The target was a DUF421 domain-containing protein from Paenibacillaceae.

Target sequence: MSETIVKLSQNNALMVEQLRQKGLSDEQIVNDAIARTLPVDDSMFEFDYNELSNFVEQELSTLQSALRDGYQIKYNTIRGIRCWILIVFEQDPVLVFDAGKEAVYATLNKTQQQQLQQVLSHGWQLSVLNEETGEIVIKPIG

Starting minibinder: SNMKYLSDKQRKILAAVARKHGYNFGVSLEDALKAALKDEKFLKELQKEMGLSSVEEAKIAVVIYAEDHGFDLKGEVQ

Predicted complex (target, then binder):
Amino acid sequence: MSETIVKLSQNNALMVEQLRQKGLSDEQIVNDAIARTLPVDDSMFEFDYNELSNFVEQELSTLQSALRDGYQIKYNTIRGIRCWILIVFEQDPVLVFDAGKEAVYATLNKTQQQQLQQVLSHGWQLSVLNEETGEIVIKPIG
Amino acid sequence: SNMKYLSDKQRKILAAVARKHGYNFGVSLEDALKAALKDEKFLKELQKEMGLSSVEEAKIAVVIYAEDHGFDLKGEVQ
Repeated sequence: MSETIVKLSQNNALMVEQLRQKGLSDEQIVNDAIARTLPVDDSMFEFDYNELSNFVEQELSTLQSALRDGYQIKYNTIRGIRCWILIVFEQDPVLVFDAGKEAVYATLNKTQQQQLQQVLSHGWQLSVLNEETGEIVIKPIG
Repeated sequence: SNMKYLSDKQRKILAAVARKHGYNFGVSLEDALKAALKDEKFLKELQKEMGLSSVEEAKIAVVIYAEDHGFDLKGEVQ
């Protein structure tokens, strides 16, 4: 049996994690997405959870698998990585936008590093700068 | 120089101008923003309301807004 980790769009991943941050259980997220009764997002992101409901209409099993077993993000952008870290770890990382030097800097413990590594798109690499402090950098591969 | 972030005020301006131009974020935010990127009247008003130097900067603001929602629309402006 393949234990393939499902992939979510960056938008869906951010919405799921914001709903978790608001305190919804995985069961609540699924049920309320189906029923189109997800709460209005009052965060700085102002997510439109109708997008998640639309996804569930076509991809219910994918969402269920992602919540149960984890997910990988299909295609990260530098700002999407920032948003994910901000939502999940409540830390606003430092971004470098310079062409050829794009990077995301954060300080994460080992558990947080493992969690981020699992979701990070294949085109981005996490490197530990200081194992004692948890300072890390995320850069495009290539 | 490239715009790097949108302030909360800028995000609210963008949403308000889009709503005024008939874009319904409640149906599909991604589709609305794709359409807005092709709407010169919307982009010129957004440029004016945000105080931007060009319509190209307004397009960048829309792309950043989309990216803050998890959508990569960079290909729609090239």

Every structure and effect described here was computed from a model of the complex, not measured.

## Positions 8 and 69

The first variant was Asp8Asn/His69Arg. Asp8, in binder helix 1, grazed target Met44. His69, in helix 4, hydrogen-bonded with target Asn11 and the Phe45 backbone and rested on Phe47. The pair was predicted to strengthen binding greatly and became the current lead.

Asn8 settled against Met44, while Arg69 packed on target Asn11 and Phe47 and bonded to Asn11 through both backbone and side chain. Binder Arg11 and Ala15 gained contacts, though Val27 and Glu67 lost hydrogen bonds. Both replacements made the binder more positive, perhaps suiting the acidic target loop around Glu46, but their shares could not be separated here.

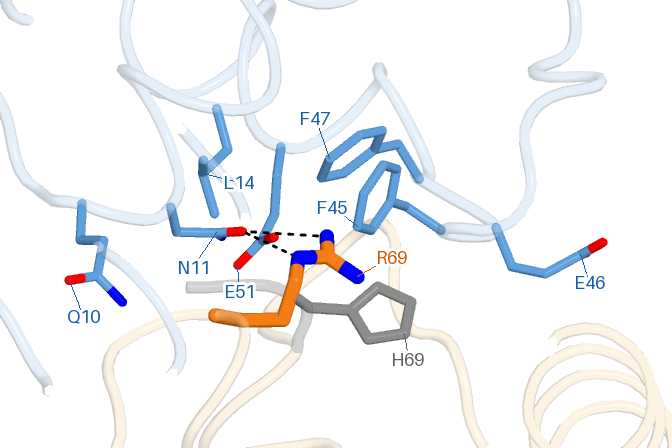
His69Arg among target Asn11, Phe45, Glu46 and Phe47, with the old side chain gray, the new one orange and target residues blue. Each close-up shows one of several predicted models, with close polar atoms joined by dashes; the description keeps to bonds found in a majority of the models.

## Isoleucine at position 25

Phe25Ile changed a binder loop residue that only brushed target Asp48 and Glu51. This variant was predicted to associate far less readily than the current lead. No reliable pose emerged. Such light contacts did not explain the loss; the ring may have supported the binder's own loop.

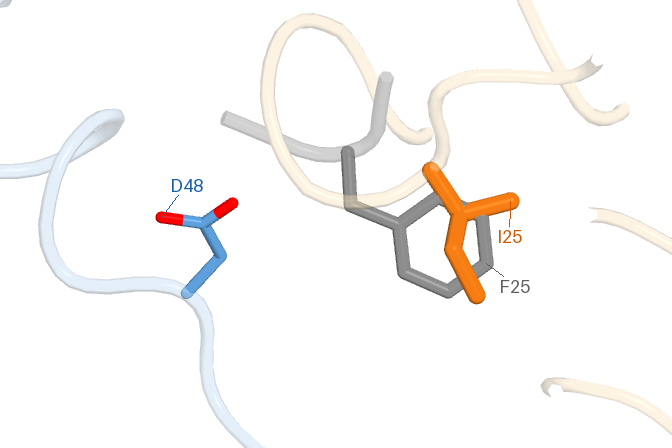
Phe25Ile beside target Asp48.

## Tyrosine at position 71

Phe71Tyr added a hydroxyl to a ring that lay against target Asn11, in the loop after binder helix 4. The replacement favored binding in the model and was carried forward.

Tyr71 kept that packing, while binder Arg19 lost a salt bridge to target Glu46. The contacts gave no clear reason for the gain, though a more polar ring might suit an asparagine neighbor.

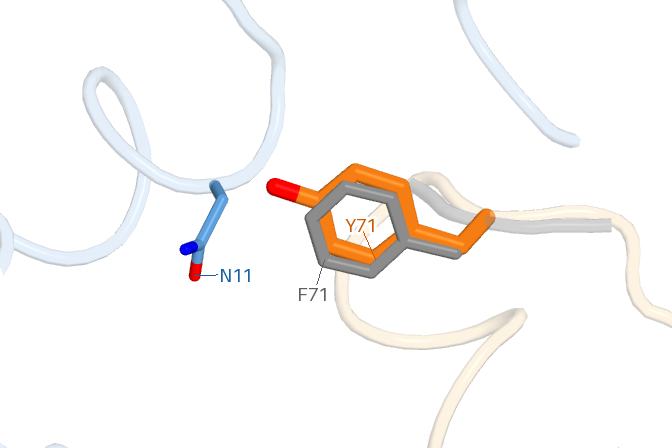
Phe71Tyr beside target Asn11.

## Phenylalanine at position 12

Lys12Phe removed a lysine in binder helix 1 that packed on target Glu46 and formed a salt bridge with it. The variant was expected to bind much less tightly than the current lead. The model could not place it with confidence, plausibly because a neutral ring could not pair with the carboxylate.

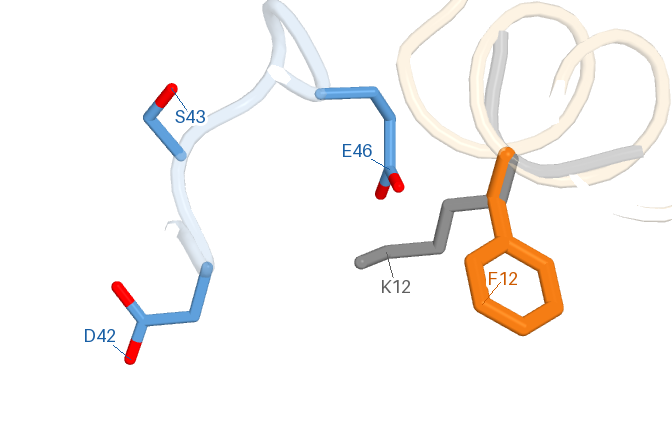
Lys12Phe, laid onto the earlier design's pose, near target Asp42, Ser43 and Glu46.

## Positions 25 and 71

Phe25Leu/Tyr71Leu exchanged two aromatic loop residues of the binder, the first skimming target Asp48 and Glu51, the second resting on Asn11. Together they were predicted to weaken binding severely, and both were dropped.

The pose was uncertain, and neither replacement could be blamed alone. Still, both variants lacking Phe25 had fared badly, consistent with a need for its ring.

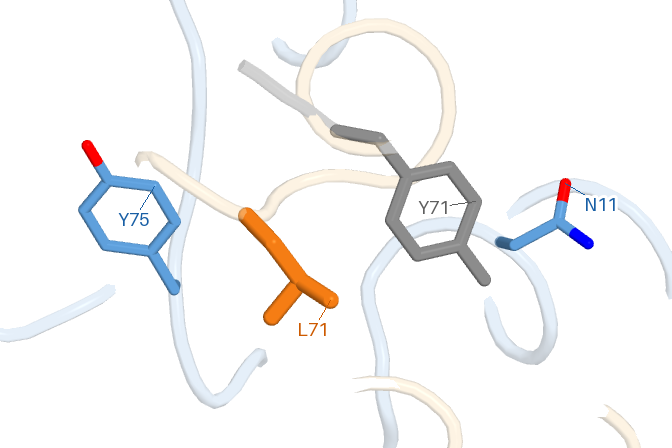
Tyr71Leu near target Asn11 and Tyr75.

## Leucine at position 8

Asn8Leu put a hydrophobic side chain where binder helix 1 leaned on target Met44. The variant was computed to associate far less readily than the current lead, with no dependable pose.

Leucine might seem a natural partner for methionine, yet only aspartate and asparagine had given workable complexes. The site may have needed a small polar group, although the contacts did not show why.

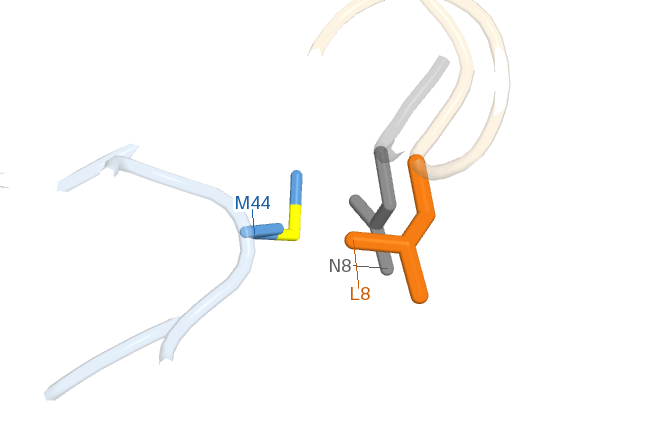
Asn8Leu beside target Met44.

## Asparagine at position 70

Gly70Asn added a side chain just past binder helix 4, where glycine made glancing contact with target Gln10 and Thr77. In the model, it strongly disfavored binding, and no convincing arrangement was found. Glycine allows tight turns and close approaches, so the asparagine may have strained the loop or crowded the target.

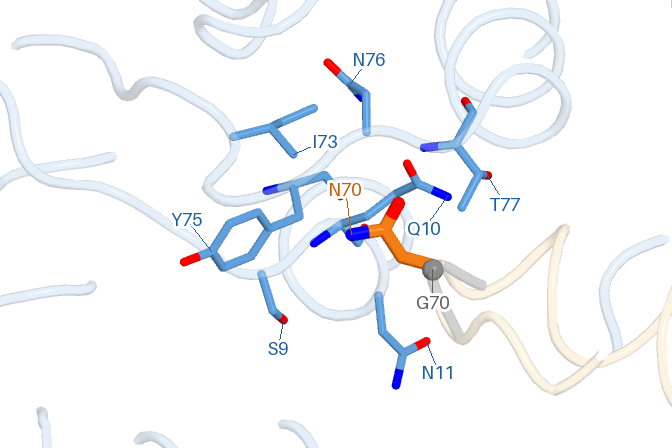
Gly70Asn, laid onto the earlier design's pose, near target Gln10, Asn11, Tyr75 and Thr77.

## Glutamate at position 68

Asp68Glu lengthened an acid in binder helix 4 that packed on target Cys83 and bonded through its backbone to Gln10. The variant was expected to bind more tightly and became the current lead.

Glu68 kept both contacts and also reached target Arg79. Binder Arg69 traded a hydrogen bond to target Asn11 for one to the Phe45 backbone, and binder Arg11 left Met44. The extra reach toward a basic patch probably helped, as might glutamate's greater preference for helices.

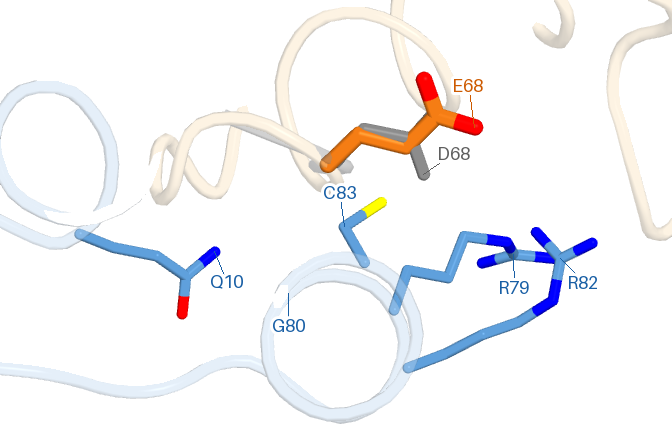
Asp68Glu among target Gln10, Arg79, Arg82 and Cys83.

## Histidine at position 69

Arg69His restored the starting residue in binder helix 4, where arginine packed on target Asn11 and bonded to the backbones of Asn11 and Phe45. The reversal was predicted to weaken binding, so Arg69 stayed.

His69 preserved those contacts and added packing on target Phe47, while binder Arg11 returned to Met44. Contacts therefore did not explain the decline. This variant did isolate a benefit of arginine, possibly its positive charge near the acidic target loop.

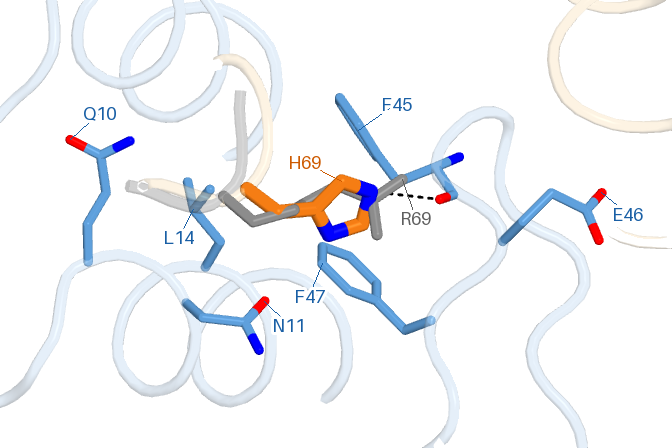
Arg69His among target Asn11, Phe45, Glu46 and Phe47.

## Threonine at position 29

Leu29Thr altered a residue in binder helix 2 whose backbone hydrogen-bonded to target Glu51. The variant was predicted to associate much less readily than the current lead, and its placement was unreliable. Threonine could in principle make the same bond, which suggested that leucine's side chain helped hold the backbone in position.

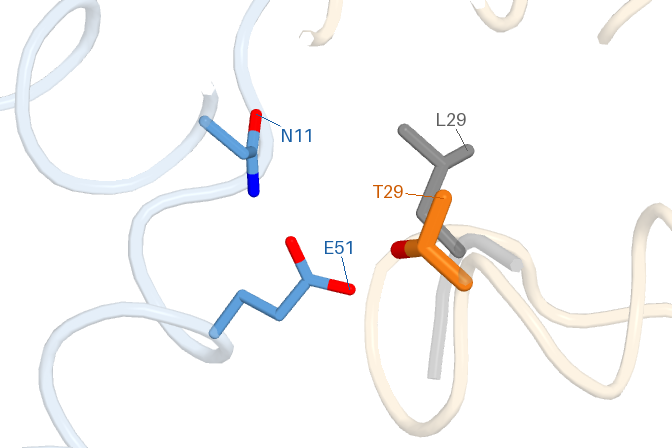
Leu29Thr near target Asn11 and Glu51.

## Phenylalanine at position 65

Tyr65Phe removed the hydroxyl from a ring in binder helix 4 that lightly touched target Phe45 and Glu46. The replacement favored binding in the calculation and joined the current lead.

Phe65 touched the same residues just as lightly, leaving the gain unexplained by contacts. A partly buried hydroxyl without a good partner may have carried a cost.

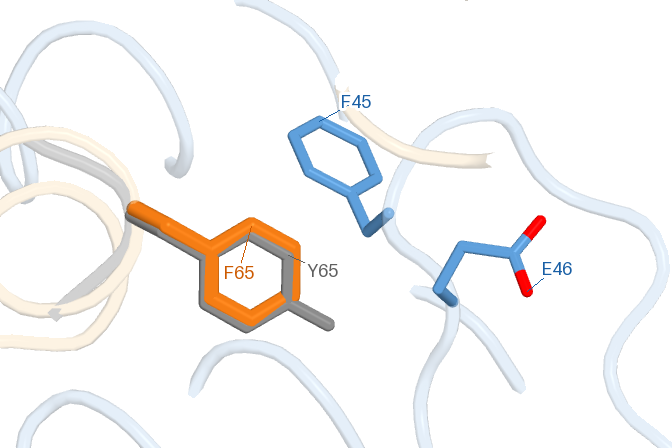
Tyr65Phe beside target Phe45 and Glu46.

## Glutamate at position 28

Ser28Glu placed an acid in the loop before binder helix 2, where serine made only marginal contact with target Glu51. The variant was expected to bind less tightly than the current lead and was set aside.

Glu28 made a backbone hydrogen bond to Glu51, and binder Arg11 gained contacts with target Met44 and Phe45. However, binder Gly26 lost its backbone bond to Glu51, and Tyr71 left target Asn11. Repulsion between the two glutamates may have shifted the binder.

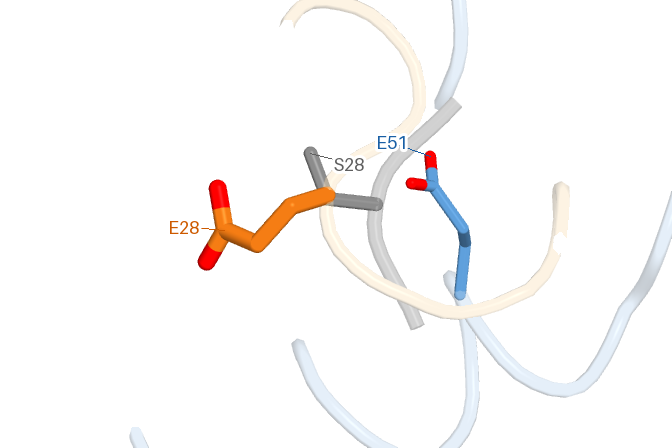
Ser28Glu beside target Glu51.

## Tyrosine at position 29

Leu29Tyr brought a large ring to the helix 2 site where the binder's backbone bonded to target Glu51. It was predicted to weaken binding sharply, and Leu29 stayed. Tyr29 held no consistent contact with the target. With threonine also faring poorly, leucine's shape or nonpolar character seemed to matter.

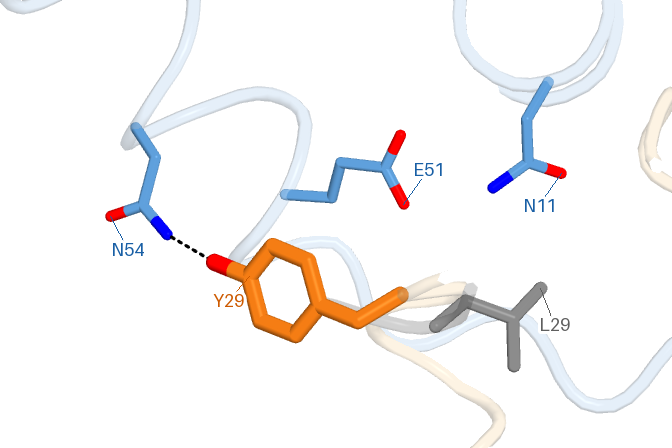
Leu29Tyr near target Asn11, Glu51 and Asn54.

## Positions 5 and 26

Tyr5Glu/Gly26His changed two binder loops. Tyr5 lay against target Arg82, Leu95 and Phe97, while the Gly26 backbone bonded to target Asp48, Glu51 and Asn54. The variant was computed to associate far less readily than the current lead.

Glu5 formed a salt bridge with target Arg79 but gave up the tyrosine's packing. His26 bonded to Asp48 and Asn54 and packed on Asp48, Asn50 and Glu51, yet lost the backbone bond to Glu51. Either loss could have outweighed the new contacts; neither replacement was tested alone.

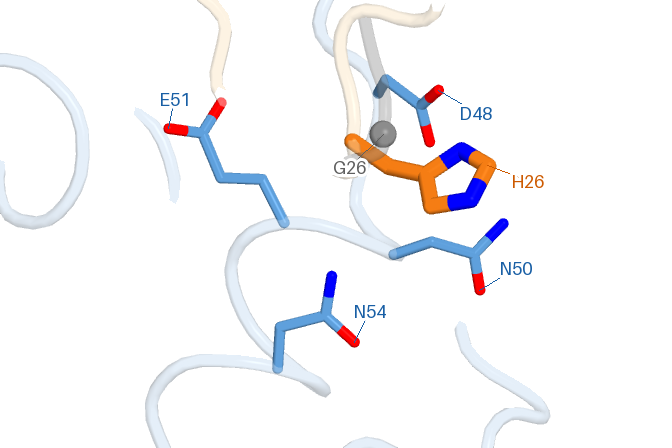
Gly26His among target Asp48, Asn50, Glu51 and Asn54.

## Asparagine at position 29

Leu29Asn put a polar amide of similar size into binder helix 2, at the backbone link to target Glu51. The model had it strongly disfavoring binding, and it was discarded.

Asn29 found no lasting target contact. Binder Gly26 also lost its bonds to target Asp48 and Asn54, and Tyr71 slipped off Asn11. These wider losses suggested that leucine helped organize the neighboring loop.

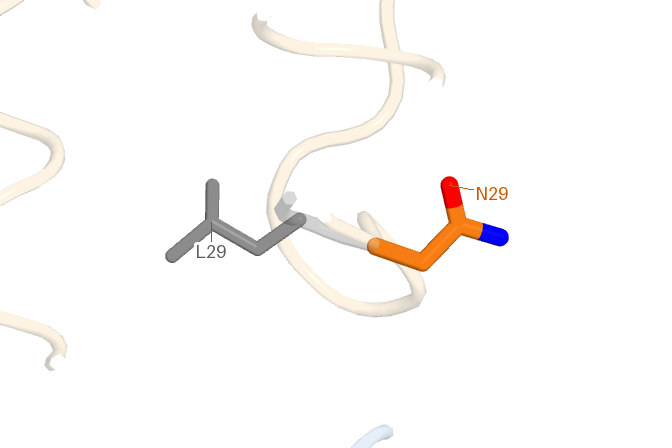
Leu29Asn, with the old binder laid onto the new pose and no target residue close enough to be drawn.

## Histidine at position 29

Leu29His introduced an imidazole at the same binder position, whose backbone bonded to target Glu51. The variant was expected to bind far less tightly than the current lead.

His29 packed on Glu51 without the backbone bond, and binder Gly26 lost its bonds to target Asp48 and Glu51. Every replacement tried here was more polar than leucine, so each may have disturbed hydrophobic packing that positioned this segment.

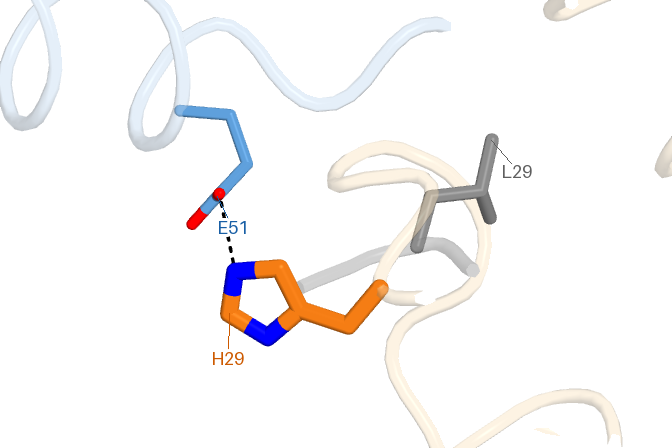
Leu29His beside target Glu51, with the old binder laid onto the new pose.

## The resulting design

The best design overall carried Asp8Asn/Tyr65Phe/Asp68Glu/His69Arg/Phe71Tyr. It had a confidently modelled interface and was predicted to bind far better than the starting minibinder.

Final sequence: SNMKYLSNKQRKILAAVARKHGYNFGVSLEDALKAALKDEKFLKELQKEMGLSSVEEAKIAVVIFAEERGYDLKGEVQ

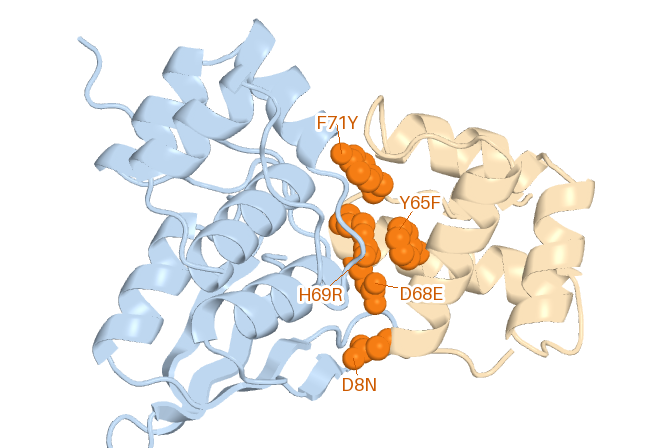
The whole final complex, with the target pale blue, the binder pale orange and side chains that differ from the start as orange spheres.

The predictions favored a binder that answered the target's charges. Facing target Glu46, that meant positive side chains, with binder Lys12 and Arg19 forming salt bridges and a small polar Asn8 against nearby Met44. Facing target Arg79, it meant glutamates at binder positions 67 and 68, with Ile64 packing alongside. Target Asn11 was best served by binder Arg69 and Tyr71, and plain phenylalanine was preferred at position 65. Binder Lys4 and Tyr5 covered target Phe97, with the tyrosine also reaching Arg82 and Leu95, though neither was varied alone.

Around target Asp48, Glu51 and Asn54, the modelled interface relied on backbone hydrogen bonds from binder Gly26 and Leu29, apparently supported by the hydrophobic side chains of Phe25 and Leu29. The predictions argued against polar or aromatic replacements at binder position 29, an acid at 28, losing the ring at 25, hydrophobic replacements at 8 or 12, and giving up the glycine at 70.